The target is a DUF1836 domain-containing protein from Clostridium, or possibly one domain of it.

Target sequence: MSENLTIEDLQNQVNELTDKVDKLNEIVRLLCKSKMPDPRYPYSHWLLYKGIDNKLKRKLGYVLNILEMRFRGEAVEIPEKTSFVDDDLKQALYVNQKPTFGEVCVVLKSLLGEKCPSDVDTSILLMSLLREGRHVDLSTHLLVDASKNTDYSAHNFSQFI

Starting minibinder sequence: DDELEDYLEAMLSSKNYKRVKKLAKENGKDISELAKVLDEISDFYGPNYDSVYKLVEKFIKEQ

Predicted starting complex, target first:
């Protein structure tokens, strides 16, 4: 008998882990169905609704922080360890200018893909941040910037700021 | 996980990350746990790298 894991042993481990993940997902689903979204935590609900895991959430948080620093006029620094942020994203993030709404749409689509594919999704994220009290000045700036261009669907959100 | 360490360095800058690694080792703290703490801070938006360092330093020194 082999002391190493066989293909069958590895498949049994995958099946067990998949079952545990399915059970956790069921609990999350039941919580989502049984509760109205808490109006105090719209960004946290947006993360759950989009299925954003902790790894992607950290990348999103970092991107938002760099955008906030740029908005405030603070110097930003390219990390020496390059694996955290893709090279294309680095080129878009590390500029010495206040961010624009159009730029943020591109950045978020690059980071989040189909979870944030459009200007509408970007505006919903910015509103969720604003309403939860995160990045308030940045989000307000970006939504105001969006309102100046009727090509963005987000221009309809600025009247609620 | 290596991505947690990369996150911590990105939020701190490379200079401050090296300081945090040394301080964490001296206090028996795990770098990955520090990255998770940084995730959970409700006011985290990091107006500059030194403010992020001060937050992490506080968590390392508070036992």
């Amino acid at each position: 008998m082999s002391e190493n894991l066989t293909i069958e042993d590895l498949q049994n481990q995958v099946n067990e882990l998949t079952d545990k993940v399915d059970k956790l997902n069921e609990i999350v689903r039941l919580l989502c169905k049984s509760k109205m979204p808490d109006p105090r935590y719209p960004y946290s609900h947006w993360l759950l609704y989009k299925g954003i895991d902790n790894k992607l959430k950290r990348k999103l948080g970092y991107v938002l922080n760099i955008l906030e620093m740029r908005f405030r006029g603070e110097a930003v620094e390219i990390p020496e360890k390059t694996s955290f942020v893709d090279d294309d994203l680095k080129q878009a993030l590390y500029v010495n200018q206040k961010p624009t709404f159009g730029e943020v749409c591109v950045v978020l689509k690059s980071l989040l893909g189909e979870k944030c594919p459009s200007d509408v999704d970007t505006s919903i994220l910015l509103m969720s941040l604003l309403r939860e009290g995160r990045h308030v000045d940045l989000s307000t700036h970006l939504l105001v910037d969006a309102s100046k261009n009727t090509d963005y669907s987000a221009h309809n959100f600025s009247q609620f700021i | 996980d290596d991505e947690l360490e990369d996150y911590l360095e990105a939020m701190l800058s490379s200079k401050n990350y090296k300081r945090v690694k040394k301080l964490a080792k001296e206090n028996g703290k795990d770098i990955s746990e520090l990255a998770k703490v940084l995730d959970e801070i409700s006011d985290f938006y990091g107006p500059n790298y030194d403010s992020v360092y001060k937050l992490v330093e506080k968590f390392i020194k508070e036992q």

All structures and effects on binding described here are computational predictions, not measurements.

The first candidate carries p.Lys36Glu/p.Val37Phe/p.Asn48Ser. The binder's Lys36 and Val37, in helix 3, have no steady target contact, while its loop residue Asn48 grazes the target's Met69 and Glu74. In prediction, this set roughly matches the starting design, which is retained. Ser48 only brushes target Glu74 and the other two remain uninvolved, which may explain why little changes.

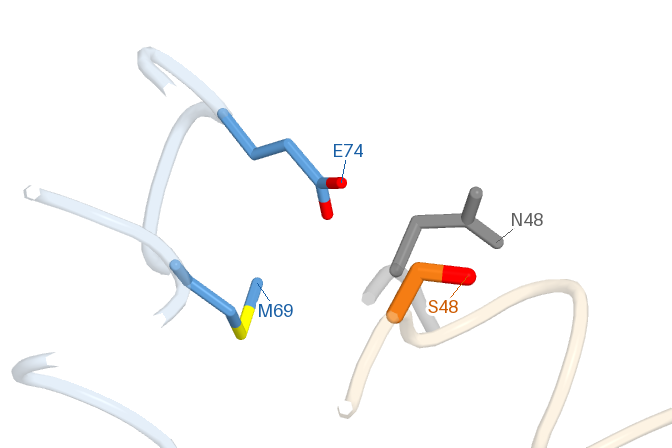
Close-up of p.Asn48Ser with target Met69 and Glu74, showing the old side chain in gray, the new in orange and target residues in blue. These views use one predicted model apiece and draw its polar contacts as dashes; only those that persist from model to model count as bonds in the text.

In p.Glu3Lys/p.Asp6Arg/p.Tyr17Leu, binder Glu3 starts against target Lys55, Asp6 rests on target Lys81 and Phe84 and hydrogen-bonds to Ser83, and Tyr17 skims Lys81. Predicted affinity falls, and the set is dropped. No reliable pose emerges; positive charges placed beside target lysines plausibly cause repulsion.

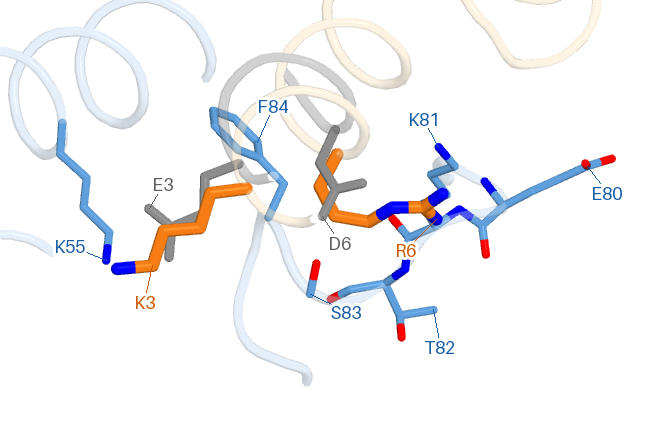
p.Asp6Arg and p.Glu3Lys, laid onto the earlier pose, with target Lys55, Lys81, Ser83 and Phe84.

Next, p.Leu4Asp/p.Gly46Ala replaces a helix 1 leucine lying against target Arg58 and a loop glycine grazing target Met69. Once these substitutions are made, the binder is expected to grip more tightly, and it becomes the best design so far. Asp4 forms a salt bridge with Arg58, while Ala46 brushes target Asn65, Glu68, Arg72 and His135. The charge pairing is a likely contributor, though neither substitution is tested alone.

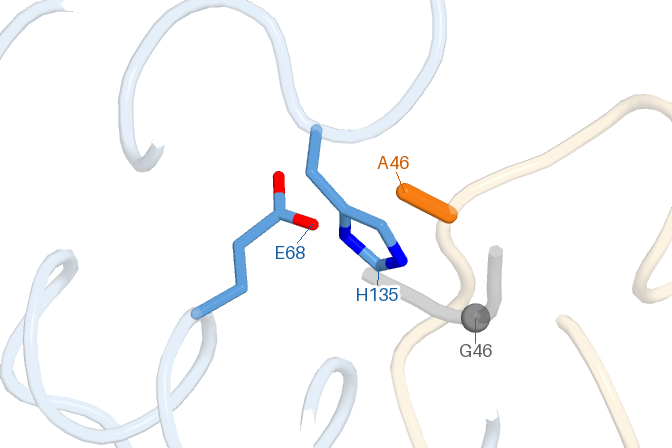
p.Gly46Ala with target Glu68 and His135, the old binder laid onto the new pose.

The set p.Phe44Tyr/p.Tyr45Lys/p.Pro47Ile alters the end of helix 3 and the following loop. Phe44 lightly touches target Arg134, Tyr45 has no steady partner, and Pro47 skims target Asn65 and Arg72. In the model, the binder appears better at binding, and all three are carried forward. Ile47 settles against Asn65, Lys45 grazes target Glu68, Arg72 and Gly133, and Tyr44 makes no steady contact. Binder Asn48 gains packing on target Glu74, so the loop may sit more snugly.

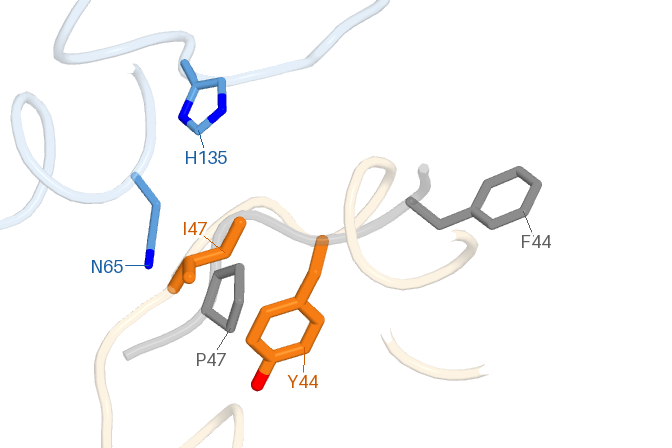
p.Pro47Ile and p.Phe44Tyr with target Asn65 and His135.

With p.Ile31Tyr/p.Asp43Ala/p.Asn48Ser, Ile31 begins without a target partner, Asp43 salt-bridges target Arg134, and Asn48 hydrogen-bonds to and rests on target Glu74. The modelled complex is stabilized, giving a new best design so far. Tyr31 stays uninvolved, Ala43 merely brushes Arg134, and Ser48 keeps only the packing. Binder Glu40 now bridges to Arg134, and Ser42 lies against it and target His135, perhaps a more favorable arrangement.

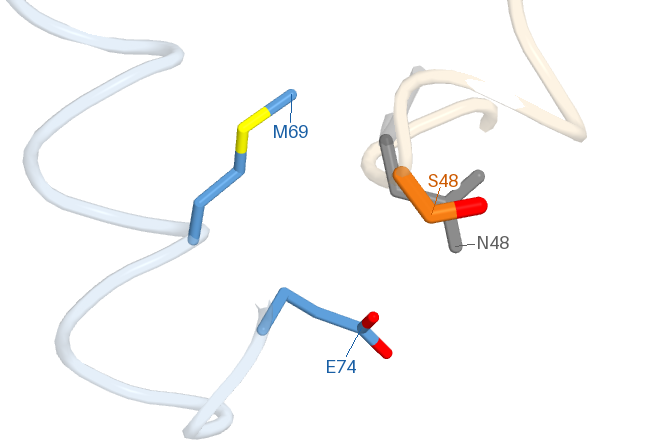
p.Asn48Ser with target Met69 and Glu74.

The substitution p.Glu3Asp shortens an acid that rests on and salt-bridges target Lys55. Its predicted standing is about level with the best design so far, which stays. Asp3 keeps the bridge, suggesting that either length serves here.

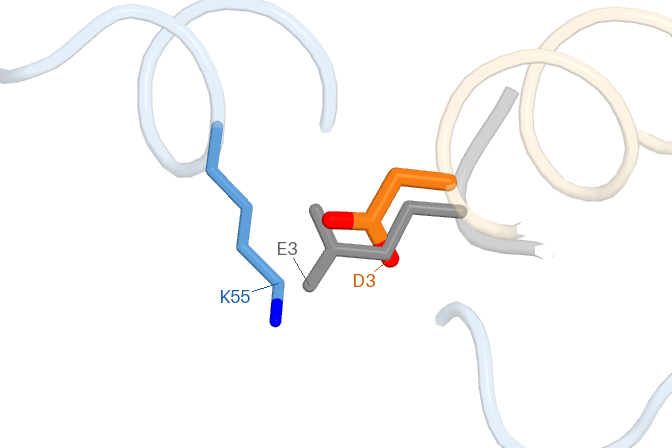
p.Glu3Asp with target Lys55.

In p.Asp4Leu/p.Ala10Asp/p.Ile47Leu, Asp4 initially pairs with target Arg58, Ala10 nestles against target Tyr62 and Phe84, and Ile47 contacts target Glu68, Met69 and Arg72. Computed affinity falls sharply, and the set is discarded. Leu4 only grazes Arg58, and Leu47 only target Asn65. Asp10 hydrogen-bonds to the Phe84 backbone but brings a charge among largely nonpolar rings. Any of these could be costly.

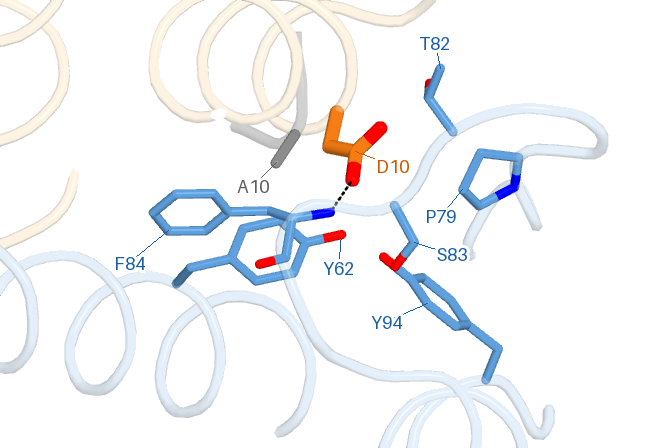
p.Ala10Asp with target Tyr62, Pro79, Ser83 and Phe84.

The pair p.Ser13Gly/p.Tyr49Gln changes a loop serine skimming target Glu77 and a helix 4 tyrosine that lies on target Met69, Val76 and Glu77 and hydrogen-bonds to the Glu77 backbone. The binder is predicted to grip far more loosely, so neither is kept. Gly13 has no steady contact and Gln49 just brushes Glu77. Losing the ring's cover of a hydrophobic patch is the likelier cause, although glycine may also loosen the loop.

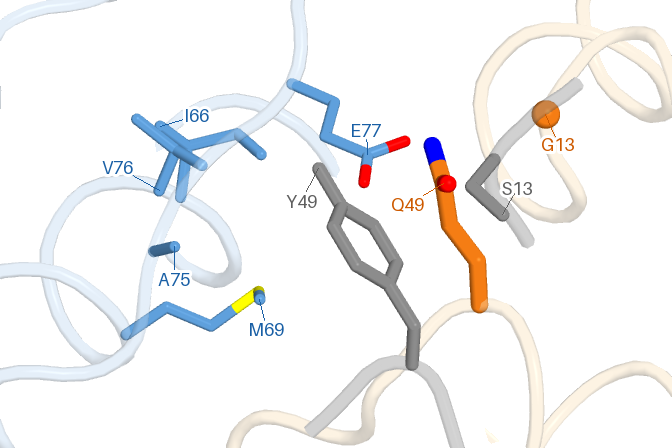
p.Tyr49Gln and p.Ser13Gly with target Met69, Val76 and Glu77.

The candidate p.Leu34Ile changes a helix 3 residue with no steady target contact. In the model it leaves the binder better at binding, and it becomes the best design so far. Ile34 is also uninvolved, but binder Glu5 gains a salt bridge to target Lys81, while Asp6 and Glu9 gain hydrogen bonds to target Ser83 and the Glu80 backbone. Altered internal packing may position helix 1 better.

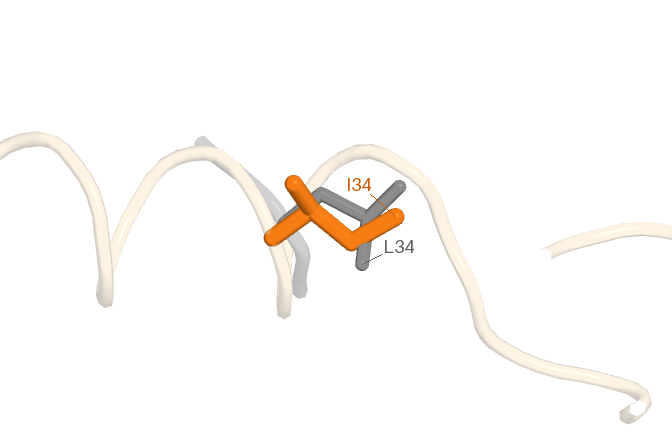
p.Leu34Ile, with no target residue close enough to be drawn.

In p.Asp1Ser/p.Ser14Asp, the terminal Asp1 has no steady partner, whereas Ser14 in helix 2 rests on target Glu80 and hydrogen-bonds to its backbone. The modelled complex is strongly destabilized, and the pair is set aside. No dependable pose is found, possibly because aspartate cannot donate that hydrogen bond and repels Glu80.

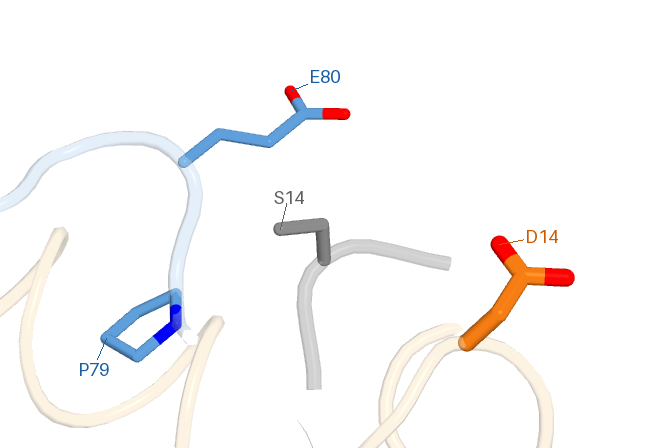
p.Ser14Asp, laid onto the earlier pose, with target Pro79 and Glu80.

The set p.Glu9Phe/p.Ser42Gln alters two contact regions. Glu9 lies along target Pro79, Glu80 and Lys81 and hydrogen-bonds to the backbone of the latter two, despite the like charge of Glu80. Ser42 hydrogen-bonds to target Arg134 and rests on it and His135. The set is predicted to underperform the best design so far by a wide margin and is dropped. Phe9 keeps some packing but no hydrogen bonds. Gln42 reaches target Gly61 and bonds to Arg134 through its backbone, while binder Glu40 loses its bridge. The lost polar contacts probably outweigh any relief of repulsion.

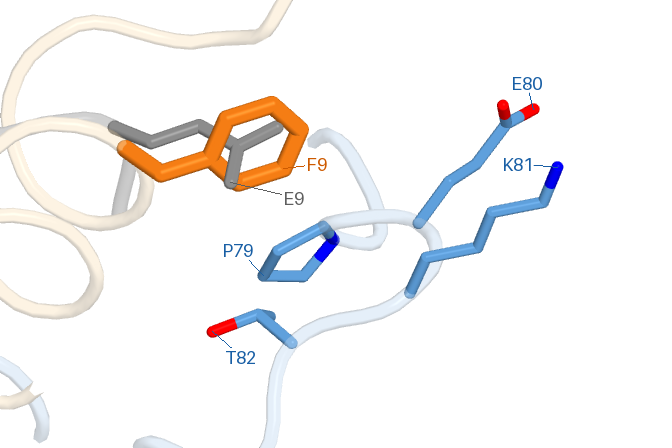
p.Glu9Phe with target Pro79, Glu80 and Lys81.

With p.Asp6Glu/p.Met11Phe/p.Leu38Ile, Asp6 starts out engaging target Lys81, Ser83 and Phe84, Met11 rests on target Tyr62, and Leu38 has no steady partner. Predicted affinity drops steeply, and nothing is retained. Without a reliable pose the cause is unclear, though both interface residues become larger.

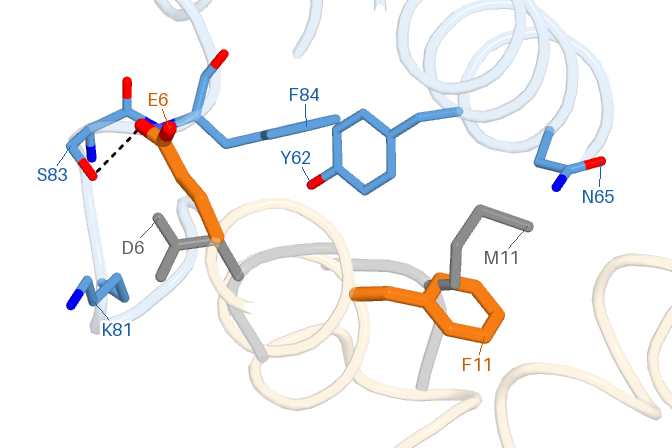
p.Asp6Glu and p.Met11Phe with target Tyr62, Asn65, Lys81, Ser83 and Phe84.

The combination p.Glu3Asp/p.Met11Phe/p.Tyr49Ala changes the binder's contacts with target Lys55, Tyr62 and the Met69–Val76 patch, respectively. The expected grip is far looser, and the set is discarded. Again no pose is convincing. Since Asp3 was tolerated earlier, suspicion falls on Phe11 and the missing tyrosine ring.

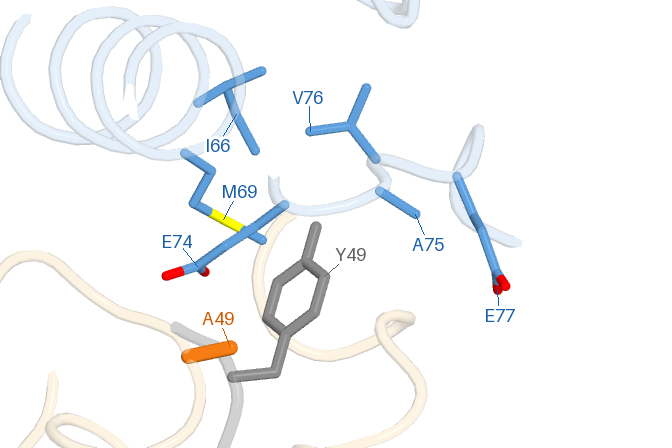
p.Tyr49Ala with target Met69, Val76 and Glu77.

On its own, p.Met11Phe replaces the methionine lying against target Tyr62. It leaves the modelled binder much worse at binding and is not kept. No reliable pose forms, so this substitution could by itself account for the previous two results. A rigid ring may not fit where flexible methionine does.

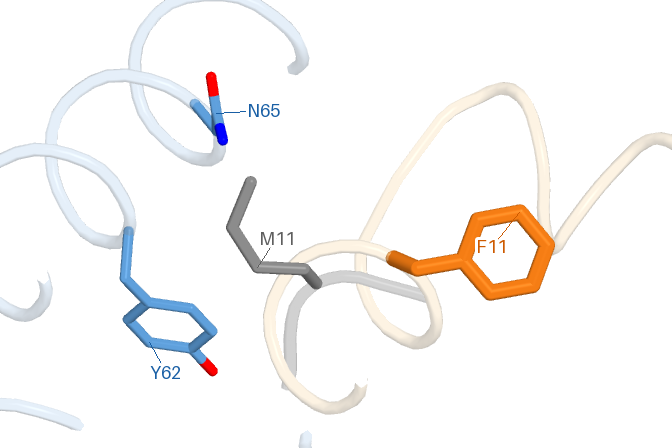
p.Met11Phe with target Tyr62 and Asn65.

In p.Glu3Asp/p.Ser13Gly/p.Tyr49Gln, Glu3 begins paired with target Lys55, Ser13 grazes target Glu77, and Tyr49 covers target Met69, Val76 and Glu77. The computed complex is greatly destabilized, and the set is dropped. Asp3 preserves its bridge, but Gly13 and Gln49 have no steady contact, again implicating that pair.

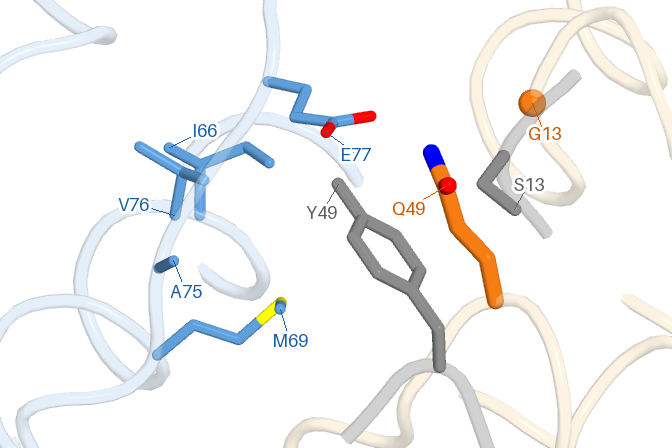
p.Tyr49Gln and p.Ser13Gly with target Met69, Val76 and Glu77.

The set p.Tyr7Phe/p.Ala43Asp/p.Ile47Phe alters Tyr7, which lies on target Arg58 and Phe84, Ala43, which brushes target Arg134, and Ile47, which rests on target Glu68 and Arg72. In prediction it falls far short of the best design so far, which stays. Phe7 keeps its packing, Asp43 bridges target Lys57 and Arg134, and Phe47 shifts onto target Asn65 and Met69. Binder Glu40 and Ser42 lose their hold on Arg134, but the contacts do not clearly explain so large a decline.

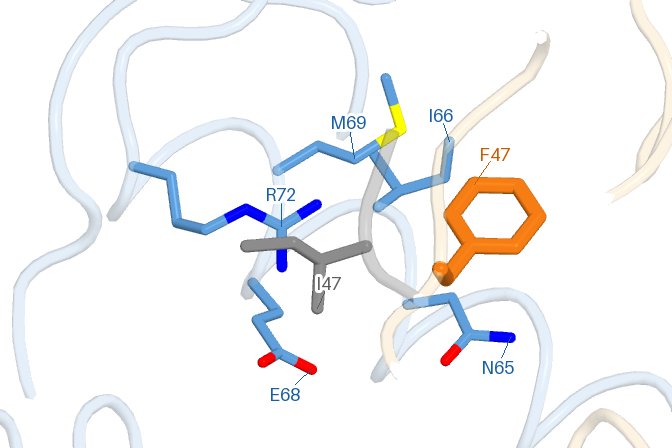
p.Ile47Phe with target Asn65, Glu68, Met69 and Arg72.

The substitution p.Tyr17Gln replaces a helix 2 residue that only skims target Lys81. Predicted affinity falls markedly, and the tyrosine is retained. Gln17 has no steady contact, binder Glu9 loses its hold on target Glu80, and Ser14 gains hydrogen bonds to target Glu77. The ring may therefore brace its neighbors against this target loop.

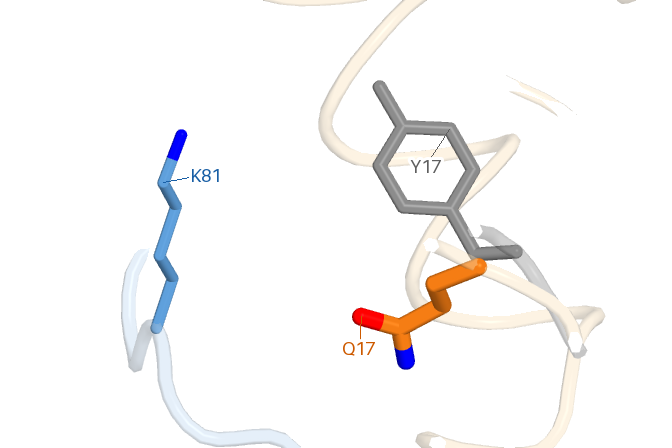
p.Tyr17Gln with target Lys81.

The best design overall is the candidate that introduced p.Leu34Ile. It carries p.Leu4Asp/p.Ile31Tyr/p.Leu34Ile/p.Asp43Ala/p.Phe44Tyr/p.Tyr45Lys/p.Gly46Ala/p.Pro47Ile/p.Asn48Ser, has a confidently modelled interface, and is predicted to bind far better than the start.

Final sequence: DDEDEDYLEAMLSSKNYKRVKKLAKENGKDYSEIAKVLDEISAYKAISYDSVYKLVEKFIKEQ

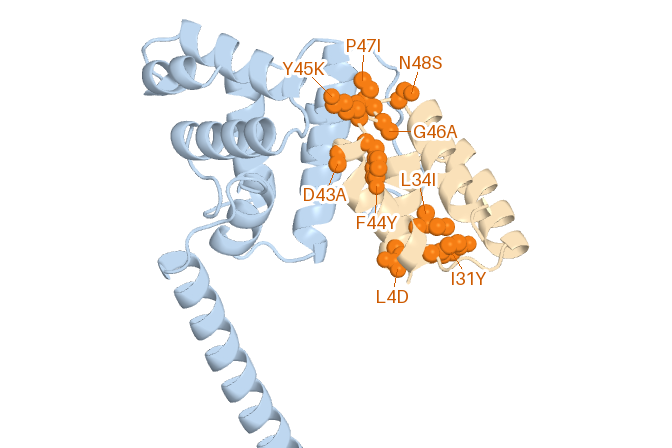
The final complex, with the target pale blue, the binder pale orange and side chains that differ from the start as orange spheres.

Against this target, the predictions favor an acidic helix 1, with binder positions 3, 4 and 5 pairing with target Lys55, Arg58 and Lys81, and with Asp6 and Glu9 hydrogen-bonding to the target's Glu80–Ser83 stretch. Tyr7, a small Ala10 and a flexible Met11 supply packing around target Tyr62 and Phe84, while a neutral Ser14 meets Glu80. Further along the binder, the favored arrangement has Asp39 at target Arg58, Glu40 and Ser42 at Arg134, Ile47 at Glu68 and Arg72, and Tyr49 over Met69 and Val76. Tyr17 and Ile34 appear to help indirectly.

The clearest substitutions to avoid are p.Met11Phe and p.Tyr17Gln, each unfavorable in prediction on its own. On evidence from combined substitutions only, the predictions also disfavor positive charges at binder positions 3 and 6, acids at 10 and 14, phenylalanine at 9, and loss of the ring at 49.